# Nanobody variants against a leucine-rich repeat protein

The target is a leucine-rich repeat protein from *Pleionea mediterranea*.

Target sequence: MAALNSSVMNEIILKDAKDNDFLELAGKAIGKISTDGSNAGITDAALAVVSQIVGLQELDLEWADRITDTGLGYLSDARSLRYLDISFCKGLTSAGIDKLKSKRPDLEIES

Starting nanobody, numbered sequentially along the chain: QVQLVESGGGLVQAGDSLRLSCAASGLSIEYYRMGWFRQAPGREREFVASISWSGVTFYGTDSVKGRFAISRDNAKNTMYLQMNSLKPEDTAVYYCAAKELLRFSGGYGYWGQGTQVTVSS

Structure prediction before any mutation:
Amino acid sequence: MAALNSSVMNEIILKDAKDNDFLELAGKAIGKISTDGSNAGITDAALAVVSQIVGLQELDLEWADRITDTGLGYLSDARSLRYLDISFCKGLTSAGIDKLKSKRPDLEIES
Amino acid sequence: QVQLVESGGGLVQAGDSLRLSCAASGLSIEYYRMGWFRQAPGREREFVASISWSGVTFYGTDSVKGRFAISRDNAKNTMYLQMNSLKPEDTAVYYCAAKELLRFSGGYGYWGQGTQVTVSS
């Protein structure tokens, strides 16, 4: 269930986030997405949409156990993204994380 | 100024229980991800448990999850770690830490000084 901080849609706070929460944000101007870490409902499908969220700078995917290196790679297209938290994401490897870092040296990644 | 102060550590025997406390000032713990970490001599600091701003809990290993329970009391601004069935390998300095919601510099930004837990066989 999403908890929306609606100050010009600058920040959204997601509780028990699912792929559909991200699909509904495509084309919307959201600068920050915070989560509560209950992120097992997030898959690579959500990550494919992230580049369509206008102006997204900060994304919290902590404990998103079902995302993979493939989905992580989609984030290279999220050009406004400056900070990404993928701590404790069991489906990611150091190789996938390093690949994103090389494509996006401007992106601060917490892993 | 933010302060996190751990207490409740000590010397116990294998099989015993301990309850650690982390009293916070300068922040309201209900708006932070609060966590416990531990560090044994010669080892890297490891994640033990955390509790999110919404009250969701996480544990570092299955062994910890079956024996340890993180909780908080927002009215007292205090986080707890209940440690049951303690083993010698749980011997470490235990630290509480606080993580702000999304930042450009990630990770836990506030740390306590630690409390020693020693479990004798």
């Amino acid at each position: 269930m999403a908890a929306l901080n609606s100050s010009v849609m600058n920040e959204i706070i997601l509780k028990d986030a699912k792929d559909n929460d991200f699909l509904e944000l495509a084309g919307k101007a959201i600068g920050k997405i915070s989560t509560d870490g209950s992120n097992a409902g997030i898959t690579d499908a959500a990550l494919a949409v992230v580049s369509q969220i206008v102006g997204l700078q900060e994304l919290d995917l902590e404990w998103a156990d079902r995302i993979t290196d493939t989905g992580l790679g989609y984030l290279s297209d999220a050009r406004s993204l400056r900070y990404l938290d993928i701590s404790f994401c069991k489906g990611l490897t150091s190789a996938g994380i390093d690949k994103l870092k090389s494509k996006r040296p401007d992106l601060e990644i917490e892993s | 100024q933010v302060q996190l102060v751990e207490s409740g550590g000590g010397l116990v025997q294998a099989g015993d229980s301990l309850r650690l406390s982390c009293a916070a000032s300068g922040l309201s713990i209900e708006y932070y991800r609060m966590g416990w970490f531990r560090q044994a001599p010669g080892r890297e600091r490891e994640f033990v448990a955390s509790i999110s701003w919404s009250g969701v809990t996480f544990y570092g290993t299955d062994s910890v999850k079956g024996r340890f329970a993180i909780s908080r009391d927002n009215a007292k601004n205090t986080m707890y770690l209940q440690m049951n069935s303690l083993k010698p390998e749980d011997t470490a300095v235990y630290y509480c830490a606080a993580k702000e919601l999304l930042r450009f510099s990630g990770g836990y930004g506030y740390w306590g000084q630690g409390t020693q837990v020693t479990v004798s066989s």

All structures and effects described here were predicted by computation, and none was confirmed by experiment.

## Lys99→Val/Leu101→Ile

In the nanobody's CDR3, Lys99 formed salt bridges with the target's Glu62 and Asp85, while Leu101 grazed target Ser34. Mutating both was predicted to be highly damaging, so the starting design remained the baseline. The variant could not be placed reliably on the target. Losing the positive charge beside those acidic residues is the likeliest cause, though it was not tested alone.

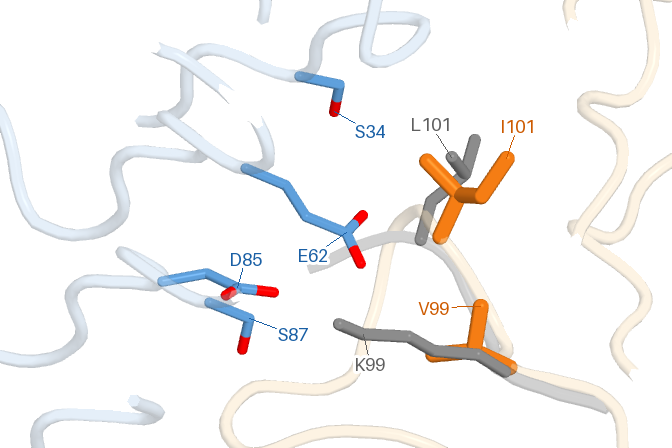
Lys99→Val/Leu101→Ile laid onto the earlier pose near target Ser34, Glu62 and Asp85, with old side chains gray, new ones orange and target residues blue. Each close-up shows one of several predicted models, with close polar atoms joined by dashes; the text counts only contacts that most of the models share.

## Arg33→Lys/Phe58→Arg/Leu102→Arg

Arg33 in CDR1 paired with the target's Glu62 and hydrogen-bonded to its Asp36 backbone. Phe58 in CDR2 rested on target Gly37 and Trp63, and Leu102 in CDR3 covered Lys32, Ile33, Ser34, Glu58, Asp60 and Tyr83.

The variant was predicted to bind worse and was dropped. Arg58 and Arg102 made backbone hydrogen bonds but packed less. Lys33 kept the salt bridge without the bond to Asp36, perhaps because an amine cannot span partners as a guanidinium group can.

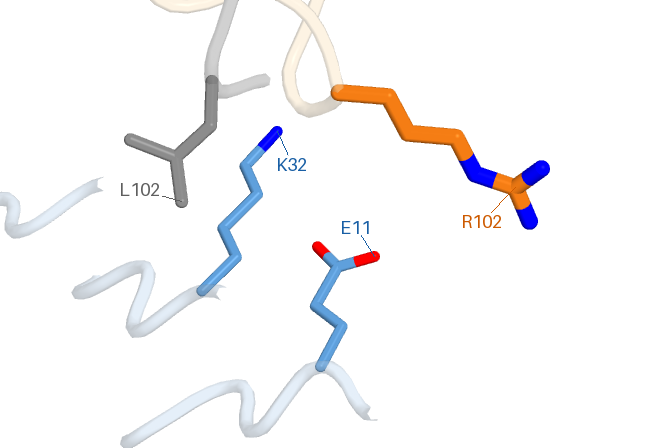
Leu102→Arg with target Glu11 and Lys32.

## Leu102→His

Here only Leu102, which lay across the target's strands from Lys32 to Tyr83, was mutated. Histidine was predicted to be tolerated, leaving the baseline in place. It hydrogen-bonded to target Glu11, packed on Ile13 and made a backbone bond to Lys32, which the nanobody's Phe104 now also touched. These contacts may have offset those lost.

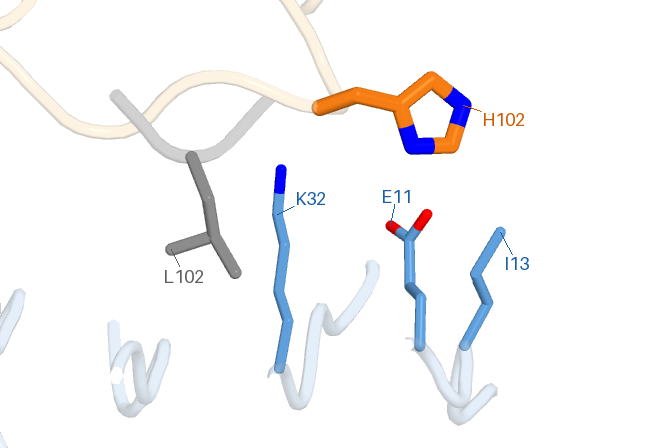
Leu102→His with target Glu11, Ile13 and Lys32.

## Leu102→Phe

Phenylalanine next replaced the same strand-covering leucine. Predicted binding hardly moved, and leucine stayed. Phe102 also met the target's Ile13 and bonded to Lys32 through the backbone, suggesting that the loop could accommodate either ring at little cost.

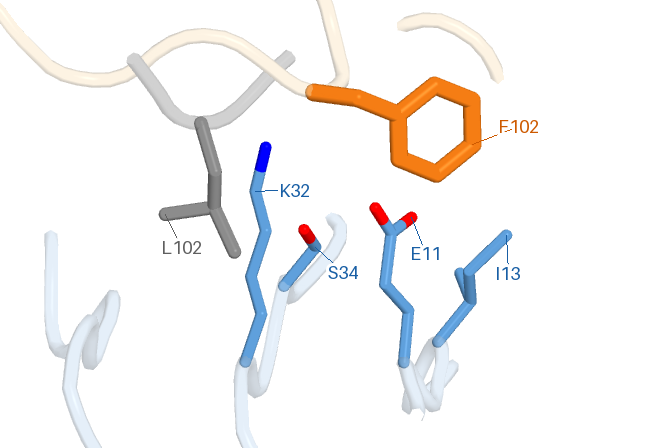
Leu102→Phe with target Glu11, Ile13, Lys32 and Ser34.

## Phe58→Tyr/Leu101→Phe/Phe104→Tyr

Phe58 lay against the target's Gly37 and Trp63, Leu101 brushed Ser34, and Phe104 in CDR3 packed on Glu58 and Arg82. The three mutations were predicted to be severely damaging and were discarded. No trustworthy complex emerged. Each added bulk, so crowding is plausible, but the cause cannot be traced.

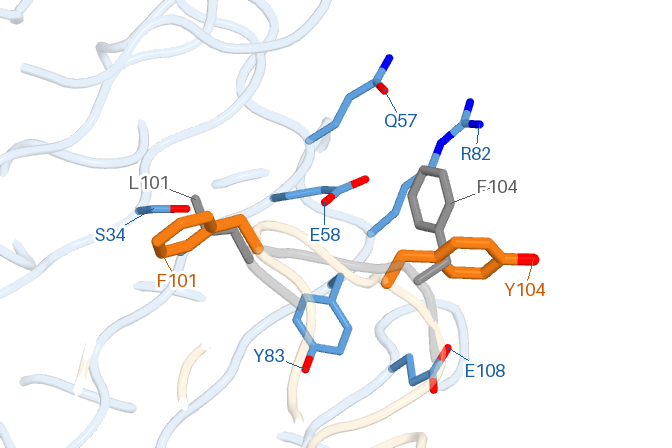
Phe104→Tyr and Leu101→Phe with target Ser34, Glu58, Arg82 and Tyr83.

## Tyr59→Arg/Leu102→Val/Phe104→Lys

Tyr59 in CDR2 only skimmed the target's Trp63, whereas Leu102 and Phe104 packed on its strands around Glu58. This combination was predicted to bind worse, so the baseline held.

All three new residues made only glancing contact. The nanobody's Ser105 gained a hydrogen bond to target Glu108, but Arg33 lost its bond to Asp36. Reduced CDR3 packing probably contributed.

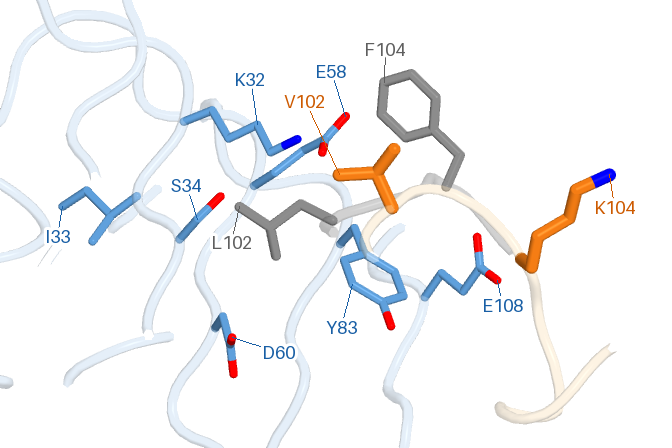
Leu102→Val and Phe104→Lys with target Lys32, Glu58, Asp60 and Tyr83.

## Phe58→His

The nanobody's Phe58 packed against Gly37 and Trp63 in the target's loops. Histidine there was predicted to be advantageous and became part of the baseline.

His58 kept that packing and added a hydrogen bond to the Gly37 backbone. Imidazole probably suits this site because it offers both a flat face for the tryptophan and a polar edge for the exposed backbone.

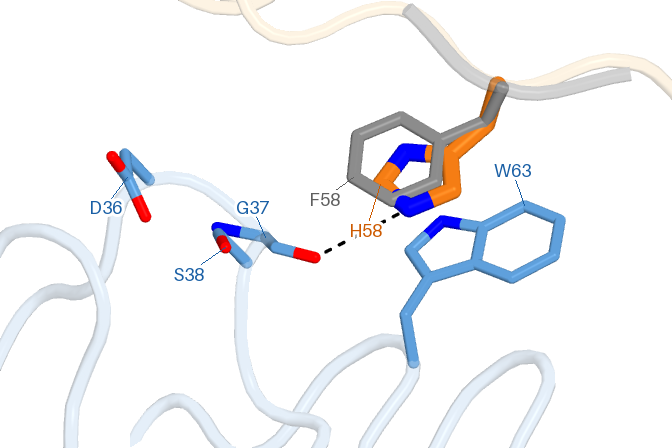
Phe58→His with target Asp36, Gly37, Ser38 and Trp63.

## Ser52→Asn/His58→Arg/Leu102→Gly

Ser52 in CDR2 sat against the target's Asp36 and hydrogen-bonded to its backbone. His58 engaged Gly37 and Trp63, and Leu102 still covered the strands.

Predicted binding was much worse, and the variant was set aside. Asn52 preserved serine's contacts, but Arg58 stopped packing on Gly37, and Gly102 made only a backbone bond to Lys32. Lost packing and a more flexible CDR3 could both have mattered.

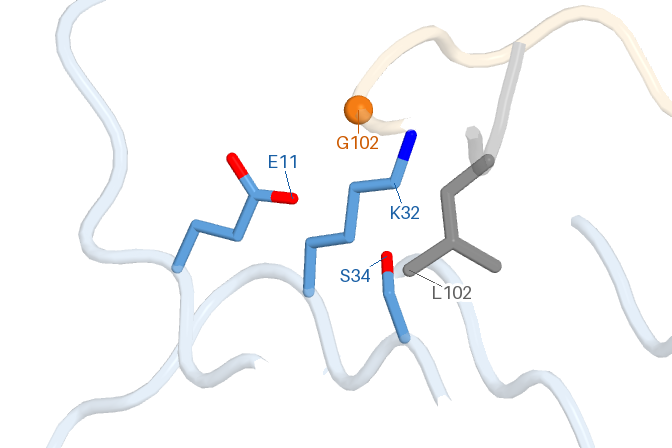
Leu102→Gly with target Glu11, Lys32 and Ser34.

## Ser52→Phe/Leu102→Arg

These mutations replaced the serine bonded to the target's Asp36 and the leucine lying over its strands. The pair was predicted to be tolerated, without displacing the baseline.

Phe52 lost the hydrogen bond but packed on target Asp36, Gly37, Glu62 and Trp63, and the nanobody's Arg33 gained a salt bridge to Asp85. Arg102 had no stable partner, so gains and losses may have cancelled.

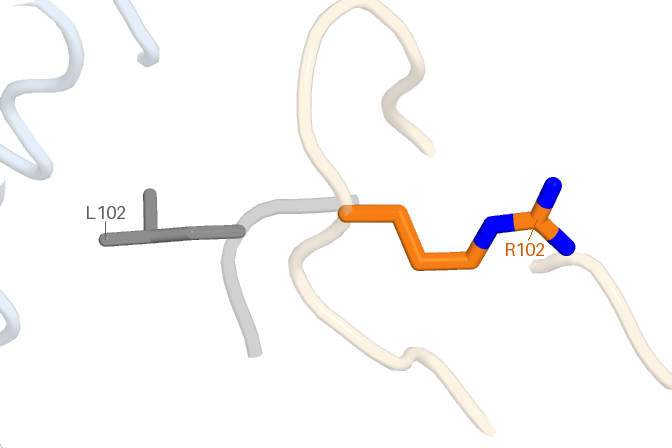
Leu102→Arg, with no target residue close enough to be drawn.

## Phe104→Ile/Gly106→Ser

In this baseline, CDR3's Phe104 only grazed the target's Glu58 and Glu108, and Gly106 lightly touched Tyr83, Glu108 and Glu110. The double variant was predicted to bind better and became the new baseline.

Ile104 packed on target Ser34, Glu58, Asp60 and Tyr83, while Ser106 made no lasting contact. Nearby, the nanobody's Leu101 gained packing on Ile13, and Ser105 on Tyr83. A compact, branched side chain may fit these strands better than a ring, although Ser106 could also have reshaped the loop.

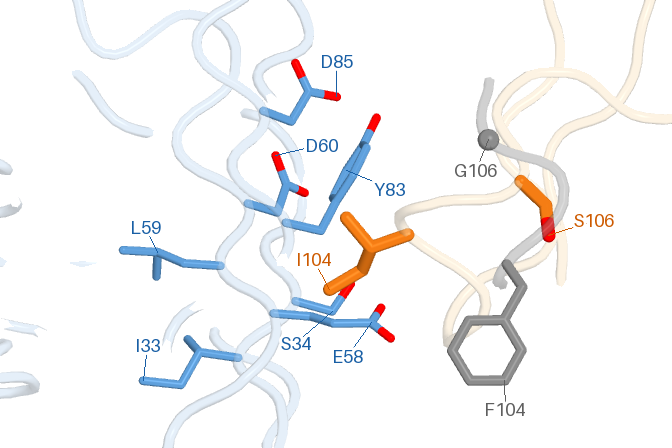
Phe104→Ile/Gly106→Ser with target Ser34, Glu58, Asp60 and Tyr83.

## Tyr31→Asp

Tyr31 in CDR1 had no persistent contact with the target. Aspartate was predicted to be neutral and was not adopted. It made no contact either, which probably explains the indifference to its charge.

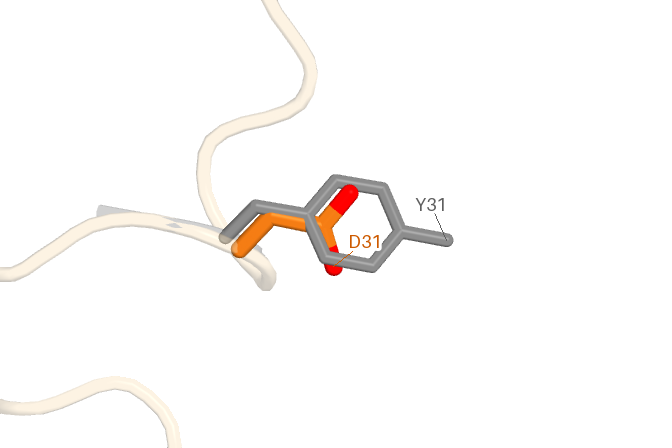
Tyr31→Asp, with no target residue near enough to be shown.

## Ser52→Arg/Leu102→His/Ile104→His

Ser52 bonded to the target's Asp36, and Ile104 occupied the patch around Asp60. Leu102 now packed on Glu11 and Ile13, with a backbone bond to Lys32. The variant was predicted to bind far worse and was not kept.

Arg52 formed salt bridges with target Asp60 and Glu62, but the nanobody shifted. Both histidines packed less than their predecessors, and Leu101 lost its hold on Ile13 and Ser34. The new charge pairs apparently could not compensate for the poorer fit.

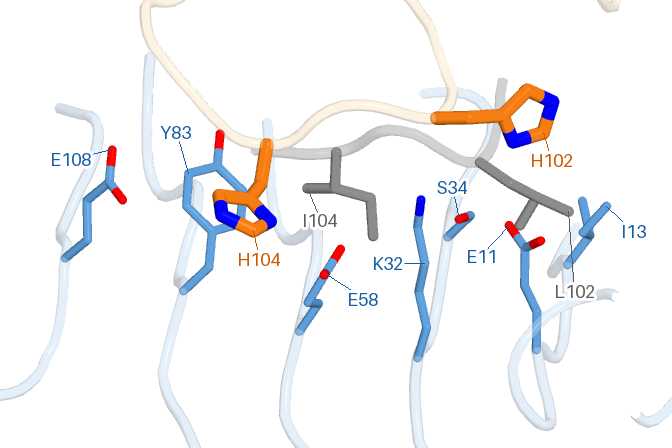
Ile104→His and Leu102→His with target Glu11, Lys32, Glu58 and Tyr83.

## Leu102→Val/Ser105→Asp

Leu102 rested on the target's Glu11 and Ile13, and Ser105 in CDR3 on Tyr83. Changing them was predicted to be very damaging, and the baseline stood.

Val102 retained only the backbone bond to target Lys32, and Leu101 lost its backbone bond to Ser34. Asp105 still touched Tyr83, but its charge may have been repelled by the target's nearby Glu58 and Glu108.

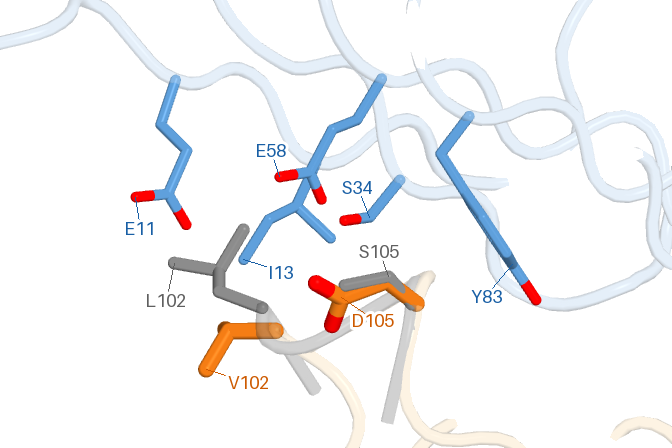
Leu102→Val/Ser105→Asp with target Glu11, Ile13, Glu58 and Tyr83.

## Ile104→Gln

Ile104 packed on the target's Ser34, Glu58, Asp60 and Tyr83. With glutamine, the nanobody was predicted to bind worse, so isoleucine stayed.

Gln104 reached only Glu58, and Leu101 again lost its contacts with target Ile13 and Ser34. This single mutation suggests that a compact nonpolar residue at 104 helps seat the surrounding loop.

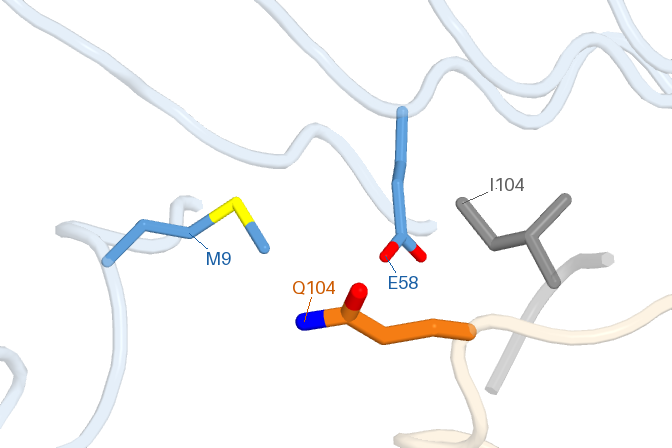
Ile104→Gln with target Met9 and Glu58.

## Ser105→Leu

Ser105 lay against the target's Tyr83. Leucine was predicted to be damaging and was rejected. It packed on the same tyrosine, so the contacts do not explain the loss. A small polar residue may simply suit the acidic surroundings better.

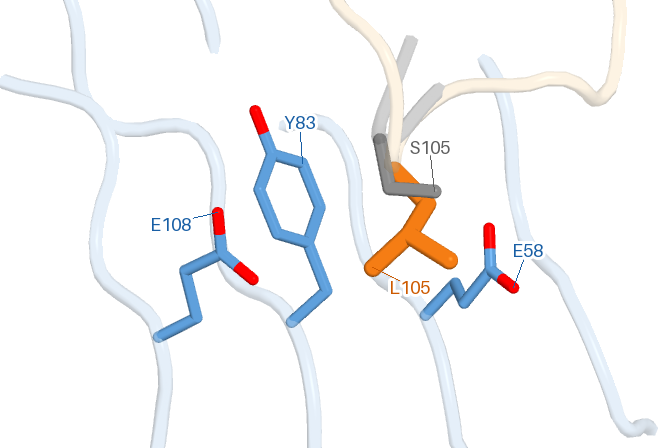
Ser105→Leu with target Glu58, Tyr83 and Glu108.

## Ser52→Gln/Ser54→Arg/Ile104→Trp

In CDR2, Ser52 and Ser54 both hydrogen-bonded to the target's Asp36, with Ser54 also touching Lys15. Ile104 covered the patch around Asp60. Predicted binding was worse, leaving the baseline unchanged.

The nanobody moved on the target: Gln52 bonded to the Gly37 backbone, Arg54 found no regular partner, and Trp104 packed only on Glu58. The larger side chains probably did not fit the original arrangement.

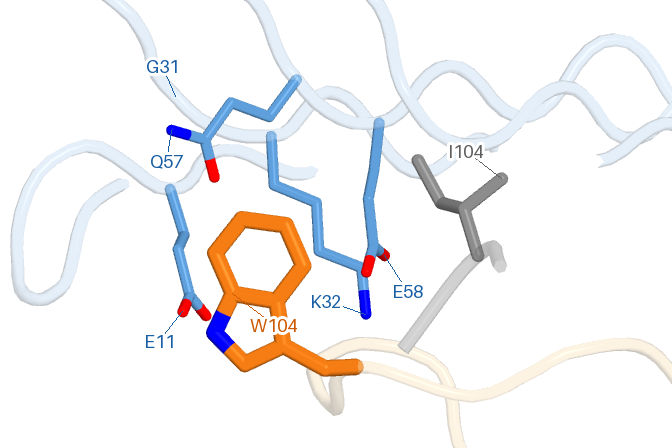
Ile104→Trp with target Glu11, Lys32, Gln57 and Glu58.

## Ile29→Val/Leu102→Ala/Gly109→Ala

Neither Ile29 in CDR1 nor Gly109 in CDR3 touched the target consistently. Leu102 packed on its Glu11 and Ile13 and made a backbone bond to Lys32. Together the mutations were predicted to be advantageous, and all three entered the baseline.

Val29 and Ala109 stayed out of contact, and Ala102 only brushed the target. However, the nanobody's Arg103 now packed on target Tyr83. Ile104 traded Ser34 for Lys32 and gained a backbone bond to Glu58, while Leu101 released Ile13 and Ser34. CDR3 seems to have resettled, though no single mutation can be credited.

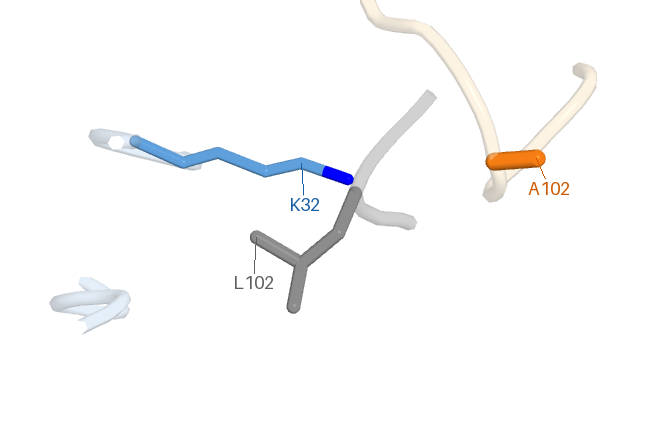
Leu102→Ala with target Lys32.

## Ser52→His/His58→Tyr

Ser52 bonded to the backbone of the target's Asp36, while His58 bonded to that of Gly37 and packed on Trp63. This variant was predicted to bind much worse and was discarded. It yielded no dependable binding position. A ring at 52 had been accommodated earlier, and both variants containing Tyr58 fared badly, which casts suspicion on tyrosine without isolating it.

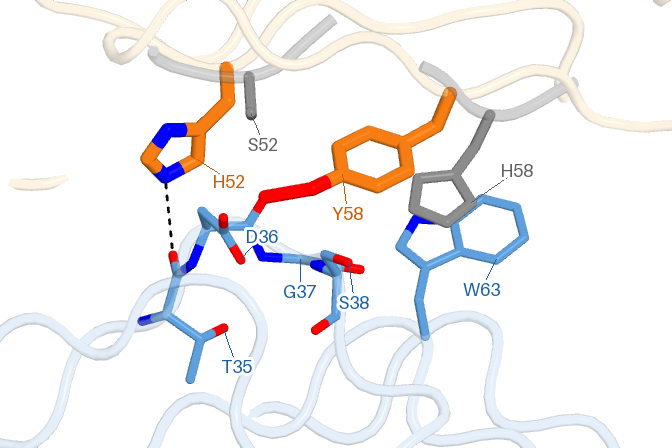
Ser52→His/His58→Tyr with target Asp36, Gly37 and Trp63.

## Tyr31→Asp in the updated baseline

Tyr31 still had no lasting contact with the target. Aspartate was again predicted to be tolerated, with no gain, and tyrosine was retained. Asp31 likewise stayed clear of the interface.

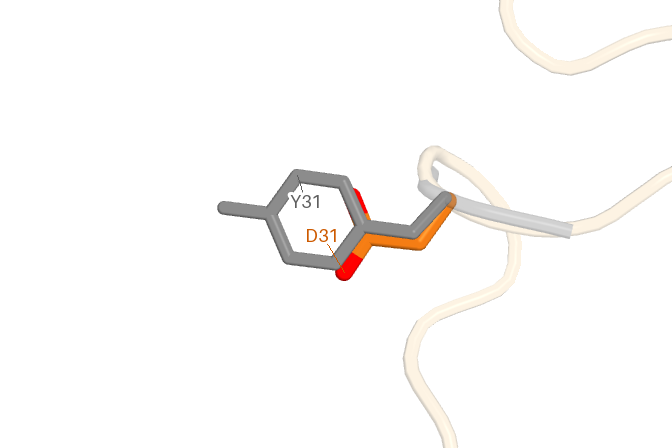
Tyr31→Asp, with no target residue within drawing range.

## The resulting design

The best design carried Ile29→Val/Phe58→His/Leu102→Ala/Phe104→Ile/Gly106→Ser/Gly109→Ala. It was predicted to bind far better than the starting nanobody, with a confidently modelled interface.

Final sequence: QVQLVESGGGLVQAGDSLRLSCAASGLSVEYYRMGWFRQAPGREREFVASISWSGVTHYGTDSVKGRFAISRDNAKNTMYLQMNSLKPEDTAVYYCAAKELARISSGYAYWGQGTQVTVSS

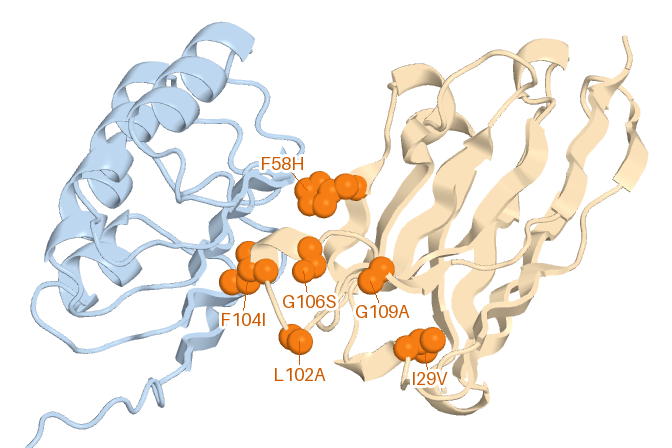
The final complex, with the target pale blue, the nanobody pale orange and the side chains that differ from the start as orange spheres.

## What this target wants from a binder

The predictions favored keeping positive charge at nanobody positions 33 and 99, where arginine paired with the target's Glu62 and lysine with Glu62 and Asp85. Around target Asp36, they favored the small hydrogen-bonding Ser52 and Ser54, with Trp53 packing on Ile13 and Lys15. Framework Phe47 covered target Trp63 and Phe88, although neither it nor Trp53 was varied. The clearest isolated gain was histidine at 58, which combined ring packing with a bond to the target's Gly37 backbone.

On the target's strands, the predictions favored a compact hydrophobic residue at nanobody position 104, beside a small polar one at 105. In the final model, Ser105 hydrogen-bonded to target Glu108, and Arg103 to Tyr83. Position 102 accepted several side chains depending on its neighbors, and position 31 made little difference.

Among single mutations, the predictions argued against glutamine at 104 and leucine at 105. Removing Lys99, or introducing Tyr58, Asp105 or several bulky residues at once, also accompanied worse predicted binding, though only in combination with other changes.